# Reading a strand face: a binder study guide for mannose-6-phosphate isomerase

The most distinctive residue of this site is a histidine in a beta strand, with a greasy isoleucine two places along and a tyrosine from another strand close by. It can pack like a ring and also hydrogen bond, so a binder can approach it in more than one way. The target is a bacterial mannose-6-phosphate isomerase, possibly only one domain of it. Every structure and outcome here is computed; nothing has been measured in an assay.

Target sequence: MVAVKESVANSKASTENIPSIGNTPTELRPWGSFTTLEEGPGYKIKRIEVKPGHRLSLQMHHHRSEHWIVVAGTAKVVCGDSEEVLFSNQSTYVPQCTSHRLENPGVIPLILIEVQNGEYLGEDDIIRFQDDYARTPA

Starting binder sequence, 72 residues: SDDDEIERLEQLVKDAARDVFEEVVRNSDDDDDDDDDDDDDDDTTDKIVEEFVENIEKQLREWRRELRRRRS

Modelled complex:
């Protein structure tokens, strides 16, 4: 129970003059944050920020593909059997039904734009393979 | 038409990407400020965004061809 109590408990961060891009609020995660910039039928565009040394889960989507372009920082990308490192201004494509993982191996924040395209973009279209940390306490 | 929808998506991507690139440039605390850009700085961002969109367009076109092939 105690771990649940550690609430953020303060609105101090709310006074920062953080530029807001798009209409949805930024969602925080332990690895960083993301903000949906645009969405509509068949597409979703997100700004993703990954803290130094953090990574997202290895995952796959059945009904969408993703295009990523690095705006700042360094991205280590696993896609299928390939692994590559992208620097700012470089981009890559993640095909539908292809496992992938985004990681920031650098020492500054990774900022990246993700464009999703597909016939179904629901949040339940995700399969995780290497997600060893508990997603929820049982 | 399908071509019109792809073009619209490309424009949305251009606008969103440009906004994020410009935000990052401003947050690097560039005090050069001014808009005395010479065409080089603005052109560089535009070029990066255009290349990104061109790559997306190629993948969108291939994806649509594959879908049509499976439906025929």
């Amino acid at each position: 129970m105690v771990a649940v109590k550690e609430s953020v408990a303060n609105s101090k961060a709310s006074t920062e003059n953080i530029p807001s891009i798009g209409n949805t609020p930024t969602e925080l995660r332990p690895w960083g944050s993301f903000t949906t910039l645009e969405e509509g039928p068949g597409y979703k565009i997100k700004r993703i920020e990954v803290k130094p040394g953090h990574r997202l889960s290895l995952q796959m989507h059945h009904h969408r593909s993703e295009h990523w372009i690095v705006v700042a920082g360094t991205a280590k990308v696993v896609c299928g059997d390939s692994e590559e490192v992208l620097f700012s201004n470089q981009s890559t494509y993640v095909p539908q039904c292809t496992s992938h993982r985004l990681e920031n191996p650098g020492v500054i924040p990774l900022i990246l734009i993700e464009v999703q395209n597909g016939e179904y973009l629901g949040e339940d279209d995700i399969i995780r393979f290497q997600d060893d940390y508990a997603r929820t306490p049982a | 038409s399908d071509d019109d929808e792809i073009e619209r998506l490309e424009q949305l991507v251009k606008d969103a990407a440009r906004d994020v690139f410009e935000e990052v440039v401003r947050n690097s605390d560039d005090d050069d400020d001014d808009d005395d850009d010479d065409d080089d700085d603005d052109d560089t961002t535009d070029k990066i965004v255009e290349e990104f969109v061109e790559n997306i367009e190629k993948q969108l076109r291939e994806w649509r061809r594959e879908l049509r092939r499976r439906r025929s």

The histidine is His67 of the target. In the starting model, two binder helices lie across the strands. Helix 1 sets Leu9, Leu12, Val13, Ala16, Val20, Phe21 and Val24 against mostly greasy target residues, while its Glu23 pairs with the target's Arg47. Helix 2 brings Phe52, Ile56 and Gln59 to His67, and Leu60 and Trp63 to the target's Asn117. Each variant below is compared with the template, the best design so far.

## Helix 2 beside His67, Tyr93 and Asn117

Problem: The D19V/Q59L variant changes both helices. Binder Asp19 has no steady target contact; binder Gln59 packs against the target's His67 and Tyr93. Does the variant gain or lose affinity?

Solution: It is predicted to lose affinity, by a large margin, and the template stays. The model offers no dependable pose, so no new contacts can be read. Leucine cannot hydrogen bond as glutamine can, which may matter beside two polar rings, but D19V could share the blame.

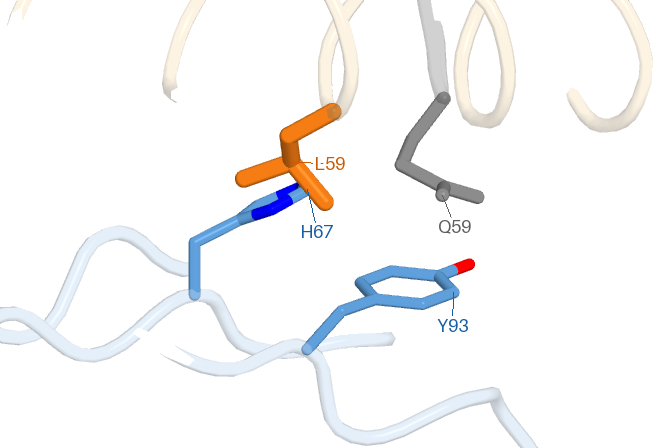
Close-up of Q59L laid onto the earlier pose, with the old side chain gray, the new one orange and the target's His67 and Tyr93 blue. Throughout, dashed lines are the polar contacts of just the one model drawn; some don't hold up in repeat predictions, and the text doesn't count them.

Problem: E23R/Q59F replaces binder Glu23, which forms a salt bridge with the target's Arg47, and again Gln59, which packs on His67 and Tyr93. How does the variant fare against the template?

Solution: Far worse, according to the prediction, so the template is kept. Again the binder's placement is unreliable. Arginine at 23 would bring one positive charge toward another, a likely penalty, though the pair doesn't show how much each mutation costs.

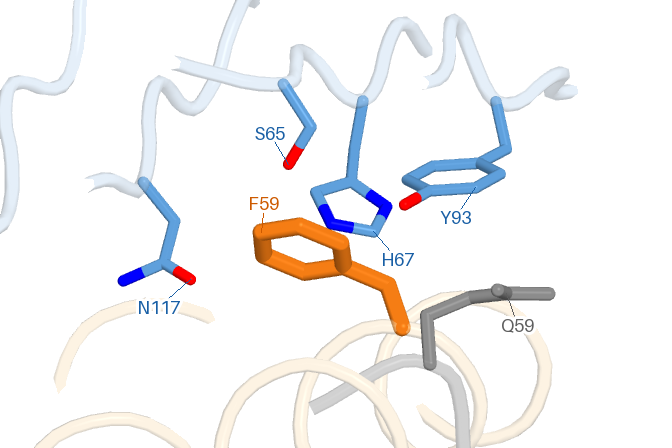
Close-up of Q59F laid onto the earlier pose, with target residues Ser65, His67, Tyr93 and Asn117.

Problem: W63Y/R70E works near the end of helix 2. Binder Trp63 packs on the target's Asn117 and Gly118; binder Arg70 has no steady contact. Is binding preserved?

Solution: Preserved and improved, by prediction, and this variant becomes the template. Tyr63 now packs on the target's Gln96 and hydrogen bonds to it, while Glu70 still touches nothing steadily. The added polar contact may help, but the gain belongs to the pair.

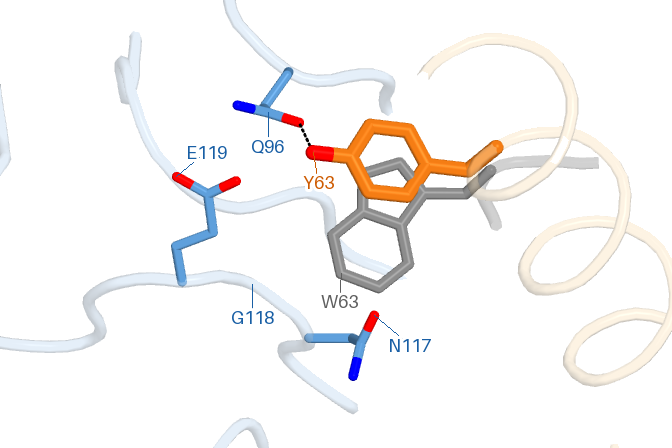
Close-up of W63Y, with target residues Gln96, Asn117, Gly118 and Glu119.

## Phe21, Glu23 and Ile56 across the strands

Problem: In F21K/I56L, binder Phe21 starts out packed on the target's Ile69 and Val71, and binder Ile56 on His67 and Val115. Does the change make a weaker binder?

Solution: Yes, a much weaker one in the prediction, and the template stands. No trustworthy pose emerges. Lysine would put a charge where a greasy ring met greasy side chains, a plausible cause, though I56L is not tested apart from it.

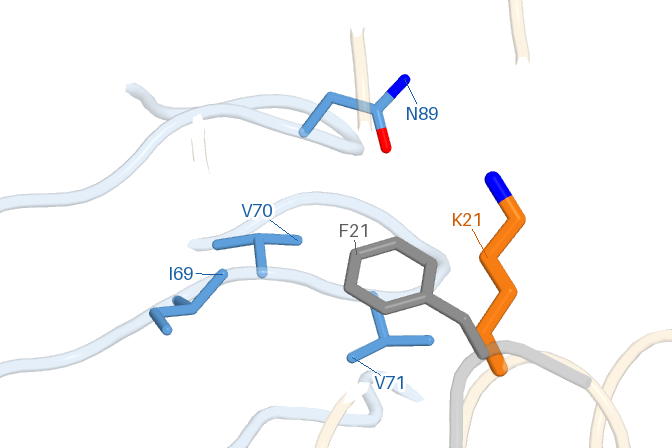
Close-up of F21K, with target residues Ile69, Val70, Val71 and Asn89.

Problem: Claim: the F21L/E23S variant and the template bind about equally. Phe21 packs on the target's Ile69 and Val71, and Glu23 pairs with its Arg47. True or false?

Solution: False; the variant is predicted to bind far worse, and the template is unchanged. The interface can't be placed with confidence. Leucine stays greasy but lacks the ring, and serine lacks the charge that faces Arg47; either loss might be to blame.

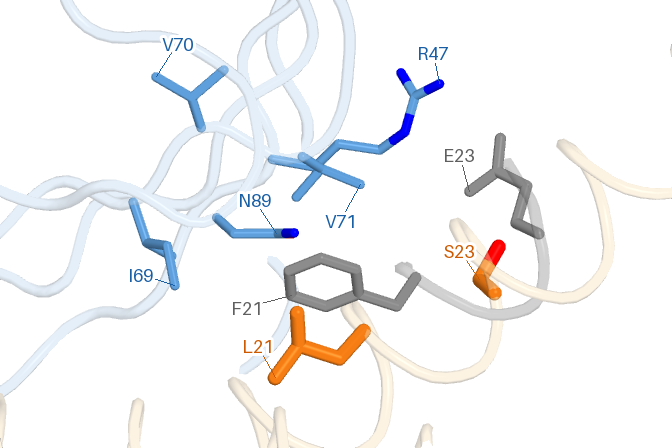
Close-up of F21L and E23S laid onto the earlier pose, with target residues Arg47, Ile69, Val70, Val71 and Asn89.

Problem: E23A/I56N removes the binder's Glu23, salt-bridged to the target's Arg47, and Ile56, packed on His67 and Val115. Is affinity gained or lost?

Solution: Lost, and heavily, in the prediction; the template carries on. The model finds no clear arrangement. Alanine can't pair with Arg47, and asparagine is a poor greasy partner for Val115, so both mutations are suspects.

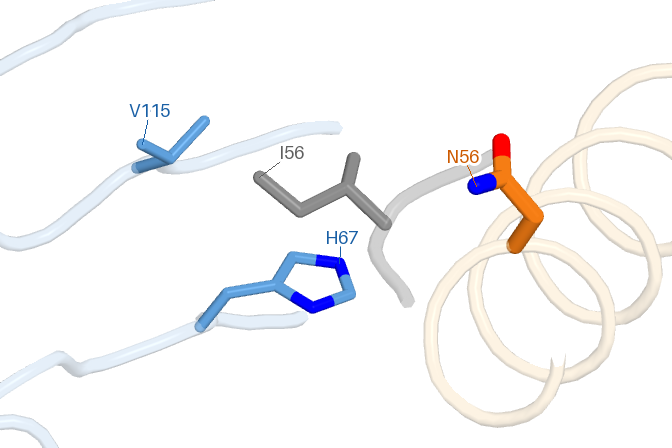
Close-up of I56N laid onto the earlier pose, with target residues His67 and Val115.

## Phe52 at the center of helix 2

Problem: F52Y/L60T changes the binder's broadest contact. Phe52 packs on the target's His67, Trp68, Ile69, Ser91 and Val115; Leu60 packs on Asn117. How does the variant compare with the template?

Solution: It is predicted to fare far worse, and the template stays. There is no reliable pose to inspect. Threonine is smaller and more polar than leucine, which may cost packing, but the contacts don't show which mutation does the harm.

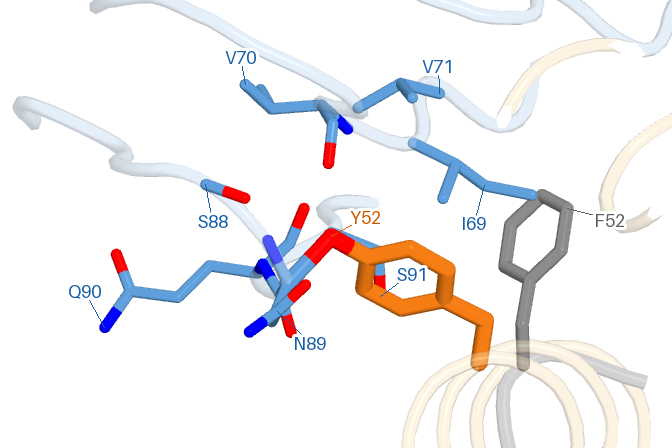
Close-up of F52Y, with target residues Ile69, Val70, Val71, Ser88, Asn89, Gln90 and Ser91.

Problem: V13Y/F52R alters binder Val13, which packs on the target's Ile45 and Val115, and Phe52, with its same broad contact. Does binding survive?

Solution: No, the prediction has it greatly reduced, and the template is retained. The pose is again uncertain. Arginine would set a charge in a partly greasy patch that a ring had covered, a likely problem, though the bulkier Tyr13 may also intrude.

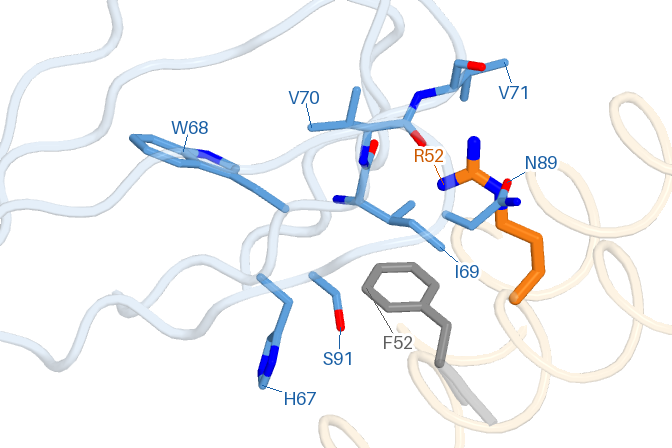
Close-up of F52R laid onto the earlier pose, with target residues His67, Trp68, Ile69, Val70, Val71, Asn89 and Ser91.

## Val20 and Val24 on helix 1

Problem: V20E/R71K changes binder Val20, which packs on the target's Arg47, Val71 and Ile113, and binder Arg71, which has no steady contact. Is this a weaker binder?

Solution: Yes, weaker by prediction, so the template remains. Here the pose is readable. Glu20 keeps Val20's three contacts and adds a salt bridge with Arg47, but the binder's Glu23 loses its own, and Ala16 loses the target's Leu37. Phe21 gains Asn89, and Tyr63 a hydrogen bond to Glu119. Perhaps the new bridge merely replaces the old one while placing a charge beside greasy residues.

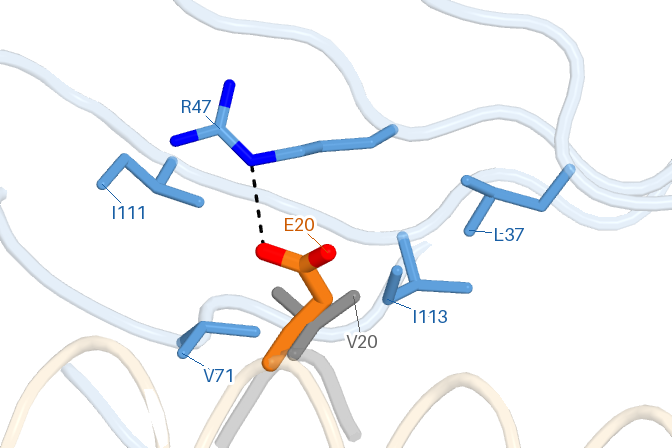
Close-up of V20E, with target residues Leu37, Arg47, Val71, Ile111 and Ile113.

Problem: Claim: V24R/I56N binds about as well as the template. Binder Val24 packs on the target's Val71, Ala72 and Ile111, and Ile56 on His67 and Val115. True or false?

Solution: False; the variant is predicted to bind far worse, and the template holds. No settled pose appears. Both mutations put polar groups where greasy ones sat, a likely mismatch, but their effects can't be separated.

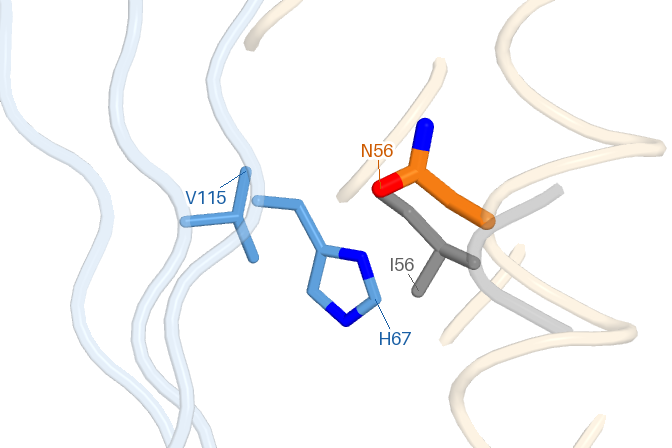
Close-up of I56N laid onto the earlier pose, with target residues His67 and Val115.

Problem: V20I/F21N touches two neighbors on helix 1. Val20 packs on the target's Arg47, Val71 and Ile113; Phe21 packs on Ile69 and Val71. Does affinity rise or fall?

Solution: It falls sharply in the prediction, and the template is kept. The new contacts can't be trusted. Asparagine is small and polar where a greasy ring had been, which may be the larger fault, since V20I is a mild change.

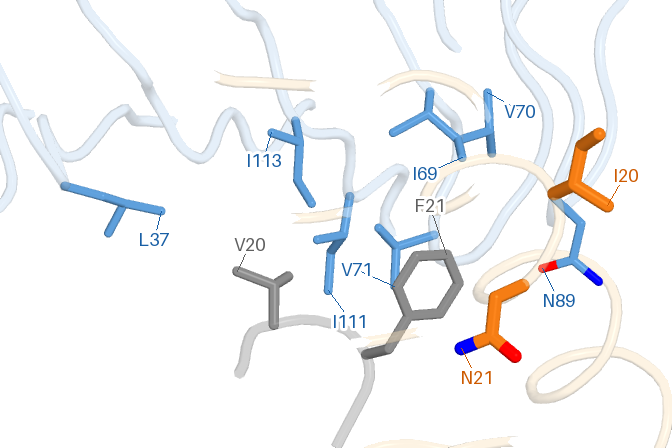
Close-up of V20I and F21N laid onto the earlier pose, with target residues Leu37, Ile69, Val70, Val71, Asn89, Ile111 and Ile113.

## Positions 52, 63 and 70 along helix 2

Problem: F52Y/Y63M returns to Phe52, which packs on the target's His67, Trp68, Ile69, Ser91 and Val115, and to Tyr63, which packs on and hydrogen bonds to Gln96. How does the variant fare?

Solution: Better than the template, by prediction, and it takes over that role. The pose shifts. Tyr52 hydrogen bonds to the backbone of the target's Val70 and packs on Val71 and Asn89; Met63 packs on His67 and Val115. Leu9 gains Ile45, and Asn55 and Ile56 gain Asn89, while Ala16 loses Leu37, Phe21 loses Ile69 and Val24 loses Val71. Tyrosine's hydroxyl allows a bond phenylalanine can't make, a possible benefit, but F52Y lost alongside L60T, so its partner or setting matters.

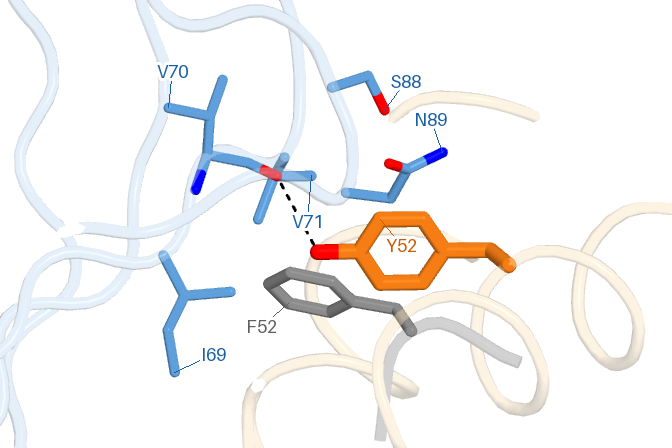
Close-up of F52Y with the old binder laid onto the new pose, and target residues Ile69, Val70, Val71, Ser88 and Asn89.

Problem: V53A/E70Q pairs Val53, without steady target contact, with Glu70, which in the new template hydrogen bonds to the target's Ser65, Tyr93 and Asn117 and packs on Tyr93. Is binding preserved?

Solution: No, it is predicted to drop severely, and the template stays. The pose can't be relied on. Glutamine can still hydrogen bond but lacks glutamate's charge, which may count; V53A may contribute too.

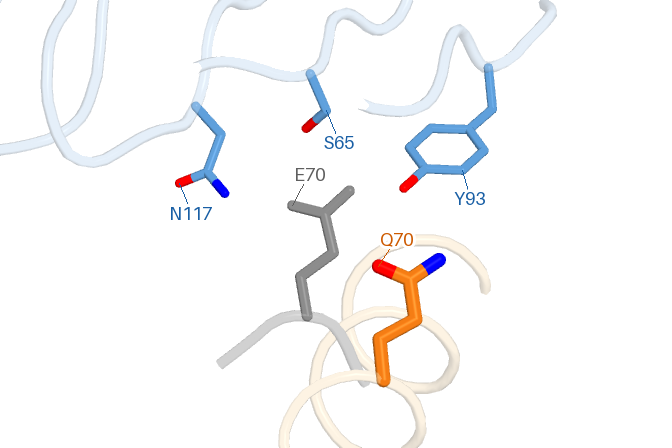
Close-up of E70Q laid onto the earlier pose, with target residues Ser65, Tyr93 and Asn117.

## Ala16, Glu23 and the flanks

Problem: A16L/E66N enlarges binder Ala16, which only grazes the target's Leu37, Ile45 and Ile113, and swaps Glu66, which packs on Tyr93. Is the result a weaker binder?

Solution: Not weaker; stronger, by prediction, and it becomes the template. Leu16 packs on the target's Leu37, Glu38 and Ile45. Asn66 hydrogen bonds to His67 and still packs on Tyr93. Leu12 gains Ile45; Gln59 gains Gln90 and a hydrogen bond to the backbone of Ser91; Glu70 loses its bond to Asn117. Leucine's greater greasy surface probably helps, but the mutations arrive together.

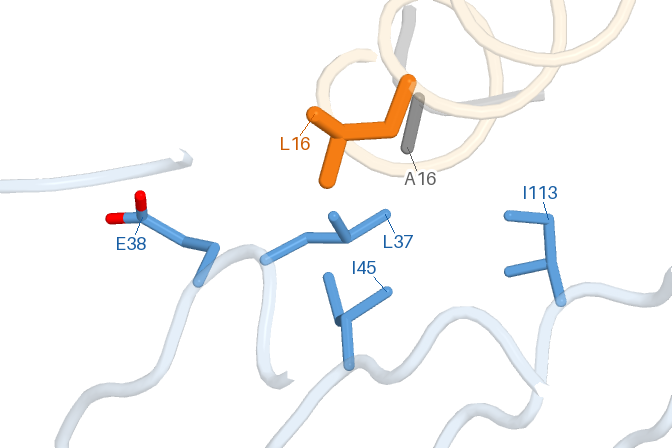
Close-up of A16L, with target residues Leu37, Glu38, Ile45 and Ile113.

Problem: Claim: E23D/R69K and the template bind about equally. Binder Glu23 now makes only slight contact with the target's Arg47, and Arg69 only slight contact with Tyr93. True or false?

Solution: True, about equally, in the prediction; the template is not replaced. Neither Asp23 nor Lys69 holds a steady contact. Both mutations keep the charge, and there was little contact to lose.

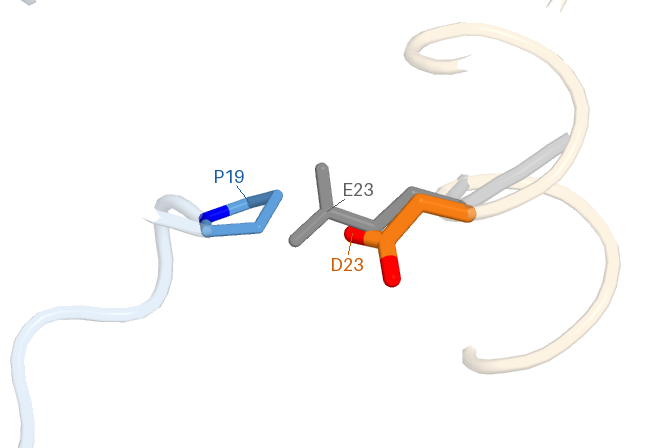
Close-up of E23D with the old binder laid onto the new pose, and the target's Pro19.

Problem: F21K/E54R revisits Phe21, now packed on the target's Val71 alone, and changes Glu54, which has no steady contact. Does affinity go up or down?

Solution: Down, and by a wide margin in the prediction, so the template stands. No confident placement results. A charge facing Val71 is again a likely cause, as with the earlier F21K pair, though E54R also reverses a charge.

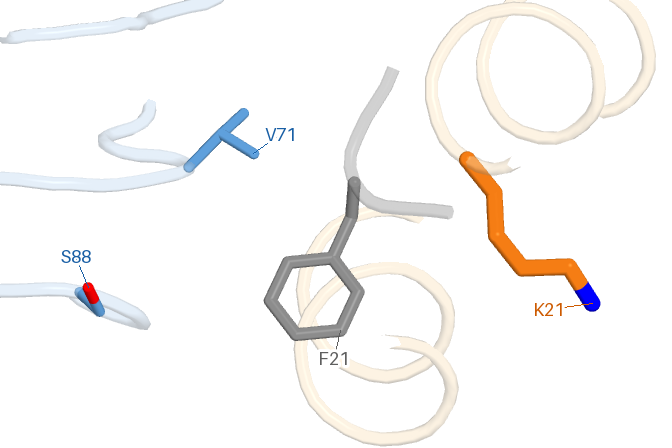
Close-up of F21K, with target residues Val71 and Ser88.

## What this target wants from a binder

The best design overall is the A16L/E66N variant, predicted to be far better than the start.

Final binder sequence: SDDDEIERLEQLVKDLARDVFEEVVRNSDDDDDDDDDDDDDDDTTDKIVEEYVENIEKQLREMRRNLRRERS

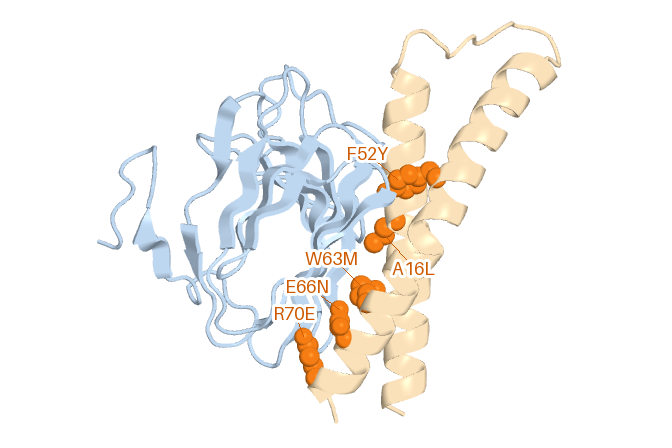
The whole final complex, target pale blue and binder pale orange, with side chains that differ from the start as orange spheres.

On helix 1, the predictions favor greasy side chains at 9, 12, 13, 16 and 20, facing the target's Tyr43, Ile45, Leu37 and Val71. Position 21 seems to want phenylalanine: lysine, leucine and asparagine all appear in losing pairs. Glutamate at 20 lowers the prediction even with a salt bridge. At 23, a negative charge is the safer choice near Arg47: aspartate is tolerated, while arginine, serine and alanine fall in losing pairs.

On helix 2, tyrosine at 52 can reach the backbone of Val70, although its record is mixed; arginine there appears only in a loss. Keep isoleucine at 56 and glutamine at 59, whose replacements all sit in losing pairs. Methionine at 63, asparagine at 66 and glutamate at 70 suit the polar and aromatic neighborhood of His67 and Tyr93. Above all, avoid putting charge against the greasy strands. Because every variant carries two mutations, these remain leanings, not proofs.